Side-chain swaps in an antibody Fv against an AsnC family regulator

The target was an AsnC family transcriptional regulator from Hyphomicrobiaceae: MLNLYLFIELLGAANPTAVLNEIKALDVESCDIRNVVQLADDKLVAHVDCENGAAATRVVVEDITGVEGVVQTNIIAVVEPTKD

The starting Fv, with its heavy chain (HC) and light chain (LC) each numbered sequentially, was: VH: EVQLLESGGGLVQPGGSLRLSCAASGFTLSDYIMSWVRQAPGKGLEWVSSIYGEFDTTYYADSVKGRFTISRDNSKNTLYLQMNSLRAEDTAVYYCARDSEEGFPPQGALDVWGQGTTVTVSS VL: QAVLTQPASLSASPGASASLTCTLRSGFNVGYYYIYWYQQKPGSPPQYLLRYYTDSYKQQGSGVPSRFSGSKDASANAGILLISGLQSEDEADYYCMIWHKPVYVFGGGTKLTVL

Modelled complex:
Amino acid sequence: MLNLYLFIELLGAANPTAVLNEIKALDVESCDIRNVVQLADDKLVAHVDCENGAAATRVVVEDITGVEGVVQTNIIAVVEPTKD
Amino acid sequence: EVQLLESGGGLVQPGGSLRLSCAASGFTLSDYIMSWVRQAPGKGLEWVSSIYGEFDTTYYADSVKGRFTISRDNSKNTLYLQMNSLRAEDTAVYYCARDSEEGFPPQGALDVWGQGTTVTVSS
Amino acid sequence: QAVLTQPASLSASPGASASLTCTLRSGFNVGYYYIYWYQQKPGSPPQYLLRYYTDSYKQQGSGVPSRFSGSKDASANAGILLISGLQSEDEADYYCMIWHKPVYVFGGGTKLTVL
């Protein structure tokens, strides 16, 4: 499992609560959206767990970035679980 | 200075294969999304393929899917495009291009271009 | 039907302004896309000019003069490249592009003639 932390920027006119709820509601195969929090009026942070790198790229590029009101998504951290 | 230099183009018969290379200098290729873009004689630009830096995830235009493979060798700082089952409509100048550093949508998409290498597919 | 449509040609006088349009196909909303612009002179690779989403989310390419600017016309579902103070060296082909996750899509290009 790969643990991703994403920094998400929103359109100034977007409703951040509505965008946050839409991201939380995504049903994405091979990834779990663990949490989405609002950092500022136009900024969110998301925590996502994915099976592998291909799934991680797909959820970020195709699903999260595709939500209306999302202007930019950046992967700010990638954490792998300890083997033992 | 940031530079991209394509090579490996040439004349090939339909059904043949070529491998294009793109040598990068002045930056670490694996830090960036890298793309191939082509331009048929007298025509516009057509995106062909991209490789993403974080996990080497690849994407292809429908017109080349299953025939072309994008890859890179980070030890040589070089991007590749393996082209198989070539067709006449693949005749073009092939450009290697760099996106900005990571971020989606790309912040400075295709901000550095090479000079191109010519592929001619003809009987 | 092409995703992005650009007029094939446009002419304008030195010192005037040119407004180049990039119209998105029905089913695409220009308000949800960065519109990227490229200039290509004969025998040369394309050069990145700028991108535009809103006035708060835009970027000028390195070394690109401020007389090049981007905007949108929402009623026409179009991105706009404005070139003011036209110079003879601005005579080139201009391409728009969108990133439609995960693919790039180019317009057909506009040949700008400066007469």
């Amino acid at each position: 499992m790969l643990n991703l932390y994403l920094f998400i920027e929103l359109l100034g006119a977007a409703n951040p609560t509505a965008v946050l709820n839409e991201i939380k509601a995504l049903d994405v195969e091979s990834c779990d959206i663990r949490n989405v929090v609002q950092l500022a009026d136009d900024k969110l942070v998301a925590h996502v767990d994915c099976e592998n790198g291909a799934a991680a790229t797909r959820v970020v590029v195709e699903d999260i970035t595709g939500v209306e009101g999302v202007v930019q998504t950046n992967i700010i951290a990638v954490v792998e679980p300890t083997k033992d | 200075e940031v530079q991209l230099l394509e090579s490996g183009g040439g004349l090939v018969q339909p059904g043949g294969s070529l491998r294009l290379s793109c040598a990068a200098s002045g930056f670490t290729l694996s830090d960036y999304i890298m793309s191939w873009v082509r331009q048929a004689p007298g025509k516009g630009l057509e995106w062909v393929s991209s490789i993403y830096g974080e996990f080497d995830t690849t994407y292809y235009a429908d017109s080349v899917k299953g025939r072309f493979t994008i890859s890179r060798d980070n030890s040589k700082n070089t991007l590749y495009l393996q082209m198989n089952s070539l067709r006449a409509e693949d005749t073009a100048v092939y450009y290697c291009a760099r996106d900005s550093e990571e971020g989606f949508p790309p912040q400075g998409a295709l901000d550095v271009w090479g000079q191109g290498t010519t592929v001619t597919v003809s009987s | 039907q092409a995703v992005l449509t650009q007029p094939a040609s446009l002419s304008a006088s030195p010192g005037a302004s040119a407004s180049l349009t990039c119209t998105l196909r029905s089913g695409f909303n220009v308000g949800y896309y960065y519109i990227y612009w490229y200039q290509q002179k004969p025998g040369s690779p394309p050069q990145y000019l700028l991108r535009y989403y809103t006035d708060s989310y835009k970027q000028q390419g390195s070394g690109v003069p401020s007389r090049f600017s981007g905007s949108k016309d929402a009623s026409a579902n179009a991105g706009i490249l404005l070139i003011s103070g036209l110079q003879s060296e601005d005579e080139a082909d201009y391409y728009c592009m969108i990133w439609h996750k995960p693919v790039y899509v180019f317009g057909g290009g506009t040949k700008l003639t400066v007469l």

All structures and effects on binding here were computed predictions, plausible estimates at best, and none was measured.

The first candidate combined HC G103A with LC W99P. HC Gly103 had grazed target Gln72, Thr73 and Asn74, while LC Trp99 had rested against target Val61 and Thr65. The pair was predicted to be strongly deleterious, and the complex could not be modelled reliably. Removing the indole or restricting either loop's backbone could have been responsible.

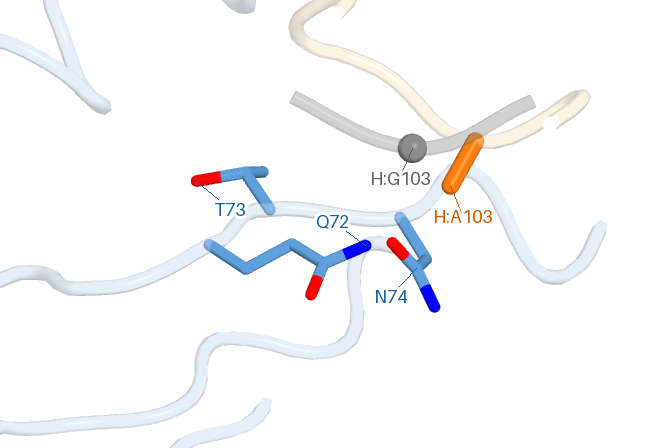
HC G103A near target Gln72, Thr73 and Asn74, with the old side chain in gray, the new in orange and target residues in blue. Throughout, dashed lines are the polar contacts of just the one model drawn; a bond that most other predictions lack is treated as absent in the text.

The next candidate carried HC E54L and T57V. HC Glu54 had only brushed target Val78, and HC Thr57 had contacted and hydrogen-bonded to the target's own Thr57. It ranked better and became the running best. HC Leu54 made no lasting contact, HC Val57 lay against target Ala54 and Thr57, and LC Tyr57 picked up target Glu9. A small nonpolar group may have suited this helix surface, although removing the glutamate's charge could also have helped.

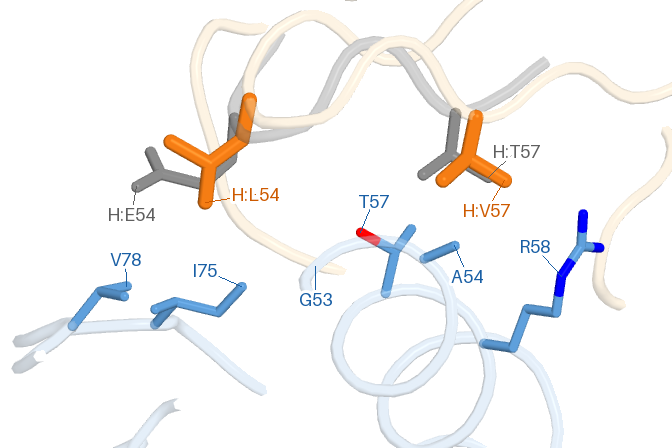
HC T57V and E54L with target Gly53, Ala54, Thr57, Arg58 and Val78.

HC F55L and Y59D replaced two aromatic residues in CDR-H2. HC Phe55 had covered target Leu2 and Gly53, and HC Tyr59 had met target Val61 and Glu62, hydrogen-bonding to the latter. The result was a large predicted loss, with no dependable binding geometry. Aspartate may have been repelled by target Glu62, and leucine may have been a poor substitute for the flat ring.

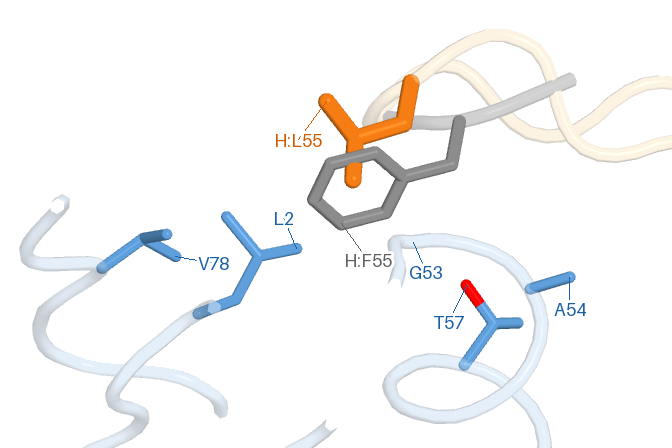
HC F55L with target Leu2, Gly53 and Val78.

HC V57Q came with HC Q107T. HC Val57 had touched target Ala54 and Thr57, and HC Gln107 had leaned on target Gln72. This candidate ranked far worse than the running best. HC Gln57 kept target Thr57 but lost Ala54, while HC Thr107 still reached target Gln72. Elsewhere, HC Phe55 gained target Ala56 and LC Tyr57 hydrogen-bonded to target Glu9. These modest changes did not explain so large a drop.

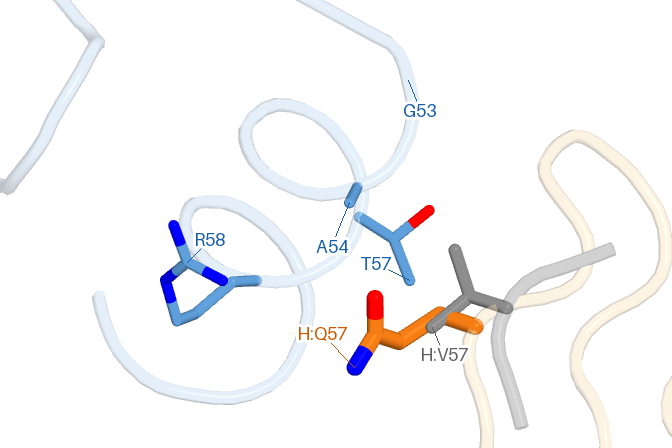
HC V57Q beside target Ala54, Thr57 and Arg58.

HC T58V and Y59F each removed a hydroxyl. HC Thr58 had no stable target contact, whereas HC Tyr59 had touched target Val61 and bonded to Glu62. The calculation disfavored the pair. HC Val58 remained uninvolved, and HC Phe59 only skimmed target Glu62. The missing hydrogen bond was the likeliest cause, though an indirect effect of the valine could not be excluded.

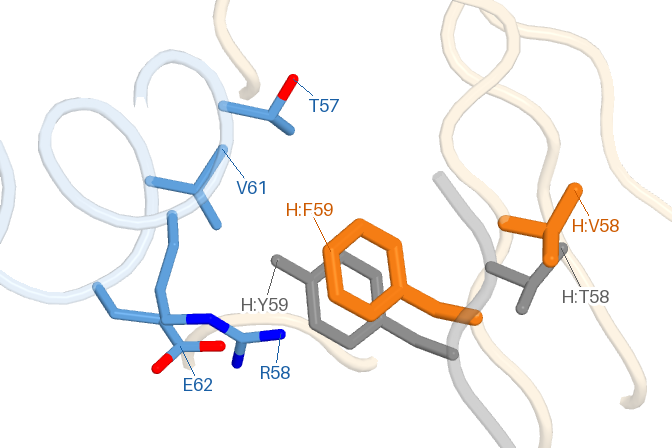
HC Y59F and T58V with target Thr57, Arg58, Val61 and Glu62.

Another candidate joined HC Y52E to HC Q107Y. HC Tyr52 had lain across target Thr57 and Val61, and HC Gln107 against target Gln72. It underperformed severely in silico, and its placement on the target was uncertain. A carboxylate would probably be costly to bury on that largely nonpolar patch, but the added bulk in CDR-H3 may have contributed.

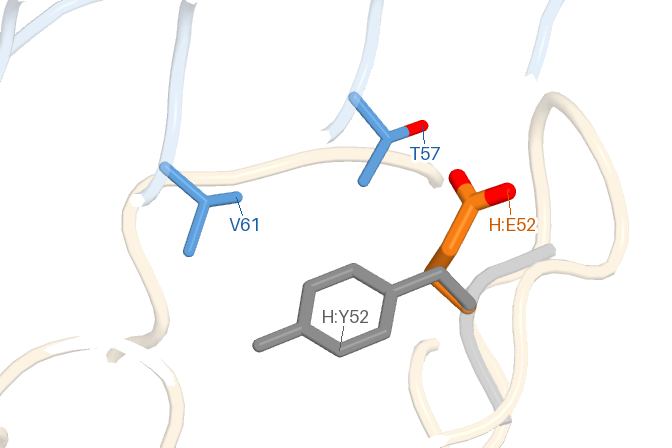
HC Y52E with target Thr57 and Val61.

HC V57W was tried alongside LC P102A. HC Val57 had sat against target Ala54 and Thr57, and LC Pro102 had made glancing contact with target Val61. The swaps were strongly disfavored by the calculation, which gave no trustworthy complex. Tryptophan may have been too large so close to the helix, or losing the proline may have loosened CDR-L3.

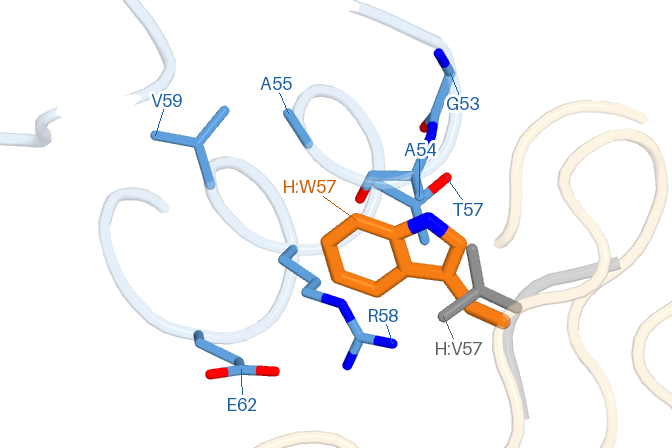
An overlay of HC V57W with target Gly53, Ala54, Thr57 and Arg58.

LC W99F and K101R were both conservative swaps. LC Trp99 had spanned target Val61 and Thr65, while LC Lys101 had contacted target Glu62 and Gly66 and hydrogen-bonded to the Glu62 backbone. Together they gave a predicted loss. LC Phe99 retained only target Val61, and LC Arg101 only target Gly66. Ring size and the reach of the charged group may both have mattered, even with the chemical classes preserved.

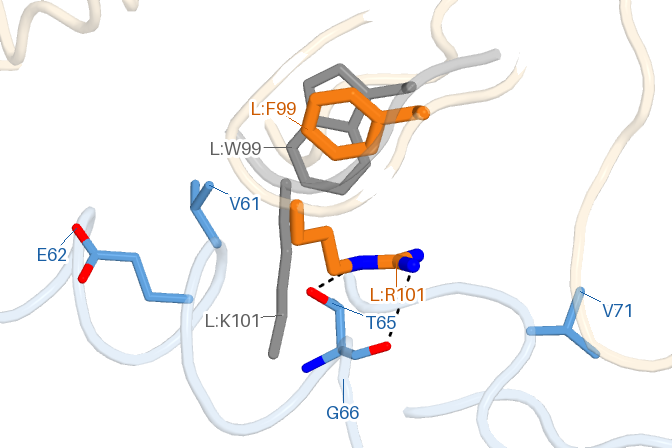
LC K101R and W99F with target Val61, Glu62, Thr65 and Gly66.

HC P105S was made alone, at a CDR-H3 proline that had rested on target Thr65 and Gln72. It was predicted to be beneficial and joined the running best. HC Ser105 hydrogen-bonded to the backbone of target Ile75, HC Pro106 settled onto target Val60 and Thr65, and HC Phe104 gained target Ala56. Releasing the proline's constraint apparently let the loop reseat, with a small polar side chain meeting the strand and its nonpolar neighbors meeting the helix.

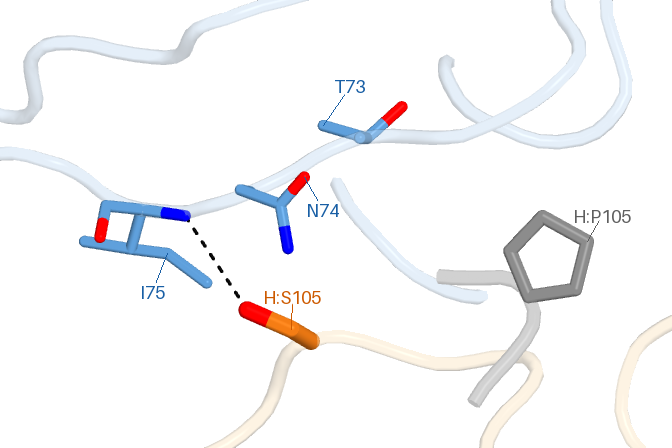
An overlay of HC P105S with target Thr73, Asn74 and Ile75.

HC Y59R and LC Y57F changed a tyrosine on each chain. HC Tyr59 had contacted target Val61 and bonded to Glu62. LC Tyr57 had touched target Glu9 and Val71 and hydrogen-bonded to target Asp42 and the Leu10 backbone. The candidate ranked far worse, and no reliable arrangement emerged. Phenylalanine lacked the hydroxyl for those bonds, and arginine, though complementary to glutamate in charge, may not have replaced the ring's packing.

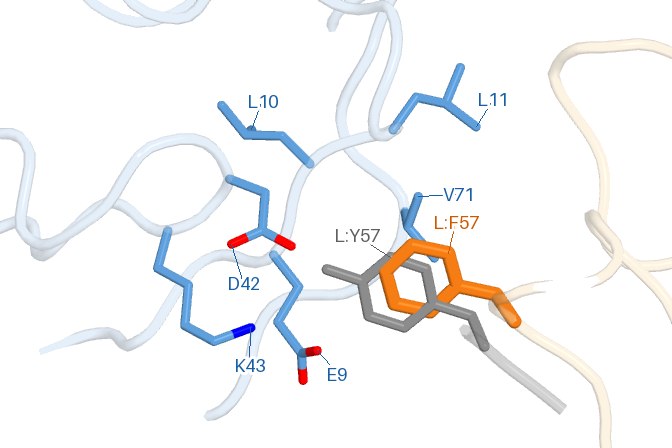
LC Y57F among target Glu9, Leu10, Asp42 and Val71.

HC S105N and Q107Y enlarged two CDR-H3 residues. HC Ser105 had bonded to the target Ile75 backbone, and HC Gln107 by now touched target Thr65 and bonded to the Val71 backbone. The pair underperformed the running best in silico. HC Asn105 merely grazed target Thr73 through Ile75, and HC Tyr107 lay on target Gln72. HC Pro106 lost target Val60, and LC Tyr57 traded its bond to target Leu10 for one to Glu9. New LC contacts with target Gly69 and Gln72 seemingly could not make up for the lost backbone bonds.

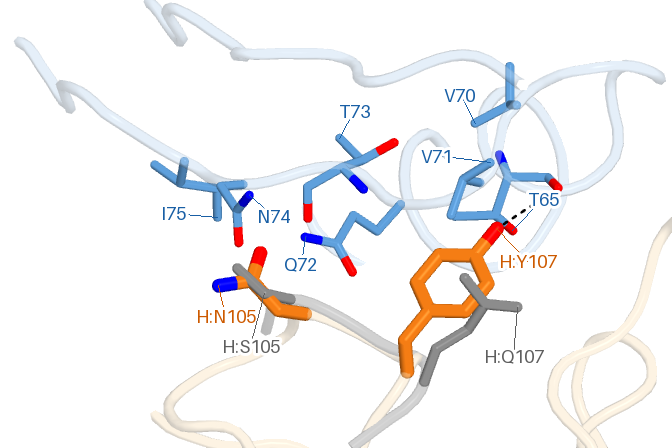
HC Q107Y and S105N with target Thr65, Val71, Gln72 and Ile75.

HC E101S and E102P removed adjacent acidic residues. HC Glu101 had lightly touched target Gln72 and Asn74, and HC Glu102 had no persistent partner on the target. This was a predicted gain, and both swaps were carried forward. HC Ser101 just brushed target Gln72 and HC Pro102 made no regular contact, so their contacts did not explain the result. Less negative charge facing an acidic target, or a stiffer loop, might have helped.

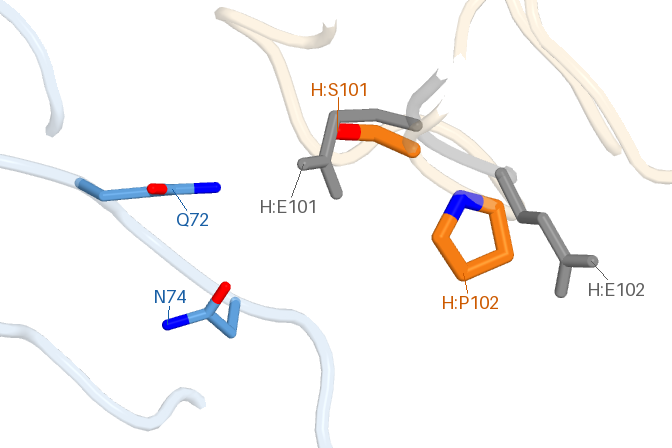
HC E101S and E102P near target Gln72 and Asn74.

LC Y57L replaced the tyrosine that had nestled against target Glu9, Leu10 and Val71 while bonding to Asp42 and the Leu10 backbone. This single swap was predicted to be highly deleterious. LC Leu57 kept only target Val71. LC Tyr32 gained target Gly69, but HC Phe55 lost target Leu2 and Val78, and HC Phe104 lost target Leu4. The tyrosine probably helped set the orientation of the whole Fv.

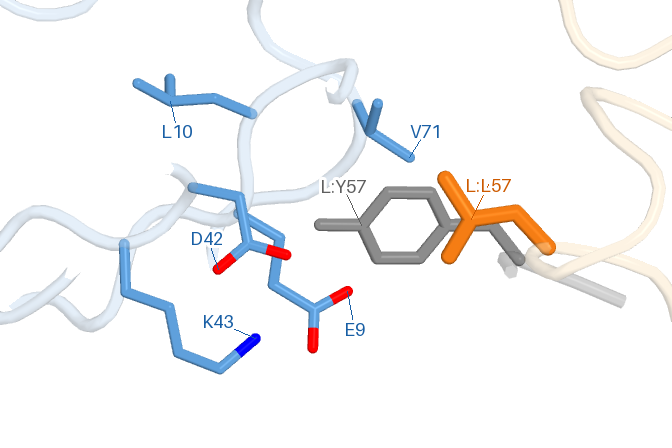
LC Y57L with target Glu9, Leu10, Asp42 and Val71.

HC F104L was paired with LC W99F. HC Phe104 had sat among target Leu4, Ala56, Thr57, Val60, Ile75 and Val78, and LC Trp99 had covered target Val61 and Thr65. The candidate ranked worse. HC Leu104 reached only target Thr57 and Ile75, LC Phe99 hardly met the tryptophan's partners, and HC Phe55 lost target Val78. Both smaller side chains likely underfilled their sites, though their effects were not separated.

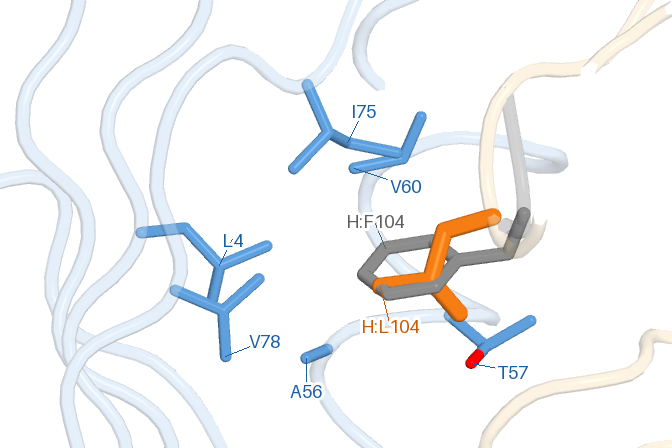
HC F104L among target Leu4, Ala56, Thr57, Val60, Ile75 and Val78.

HC Q107T, tried on its own, shortened the residue that had hydrogen-bonded to the target Val71 backbone. It produced a large predicted loss. HC Thr107 only skimmed target Thr65, Val71 and Gln72. HC Ser105 gained a bond to target Asn74 and LC Tyr32 reached target Gly69, but HC Phe55 lost target Leu2 and Val78, and HC Phe104 lost target Leu4. Glutamine's length and amide seemed to hold the loop in a way that neither threonine nor, earlier, tyrosine reproduced.

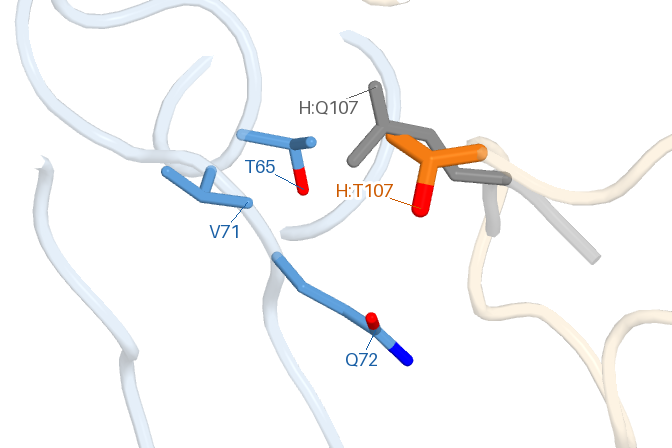
HC Q107T with target Thr65, Val71 and Gln72.

The overall best design carried HC E54L, T57V, E101S, E102P and P105S, with the LC unchanged. It ranked far better than the start, and its interface was predicted with confidence. Its sequence was: VH: EVQLLESGGGLVQPGGSLRLSCAASGFTLSDYIMSWVRQAPGKGLEWVSSIYGLFDVTYYADSVKGRFTISRDNSKNTLYLQMNSLRAEDTAVYYCARDSSPGFSPQGALDVWGQGTTVTVSS VL: QAVLTQPASLSASPGASASLTCTLRSGFNVGYYYIYWYQQKPGSPPQYLLRYYTDSYKQQGSGVPSRFSGSKDASANAGILLISGLQSEDEADYYCMIWHKPVYVFGGGTKLTVL

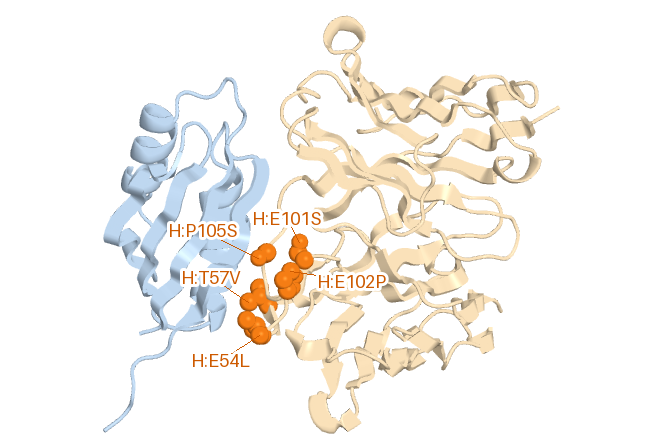
The final complex, with the target in pale blue, the binder in pale orange and side chains that differ from the start as orange spheres.

Overall, the predictions favored aromatic coverage of the target's helix and the nonpolar strand residues beside it. HC Phe104 filled the site around target Val60 and Ile75, HC Phe55 covered target Leu2 and Val78, and HC Tyr52 and LC Trp99 met target Val61. Compact nonpolar residues, HC Val57 and Pro106, completed that surface. Most of this evidence came from paired swaps.

The clearest predicted preferences, each supported by a single swap, were for residues that bonded to the target's backbone: serine at HC 105 for target Ile75, glutamine at HC 107 for target Val71, and tyrosine at LC 57 for target Leu10. The calculations also favored designs that kept HC Tyr59 and LC Lys101 at target Glu62, and those that replaced the peripheral HC glutamates. They disfavored candidates that shrank the interface rings, stripped the bonding tyrosine hydroxyls, put a charge at HC 52 or 59, or placed a large side chain at HC 57.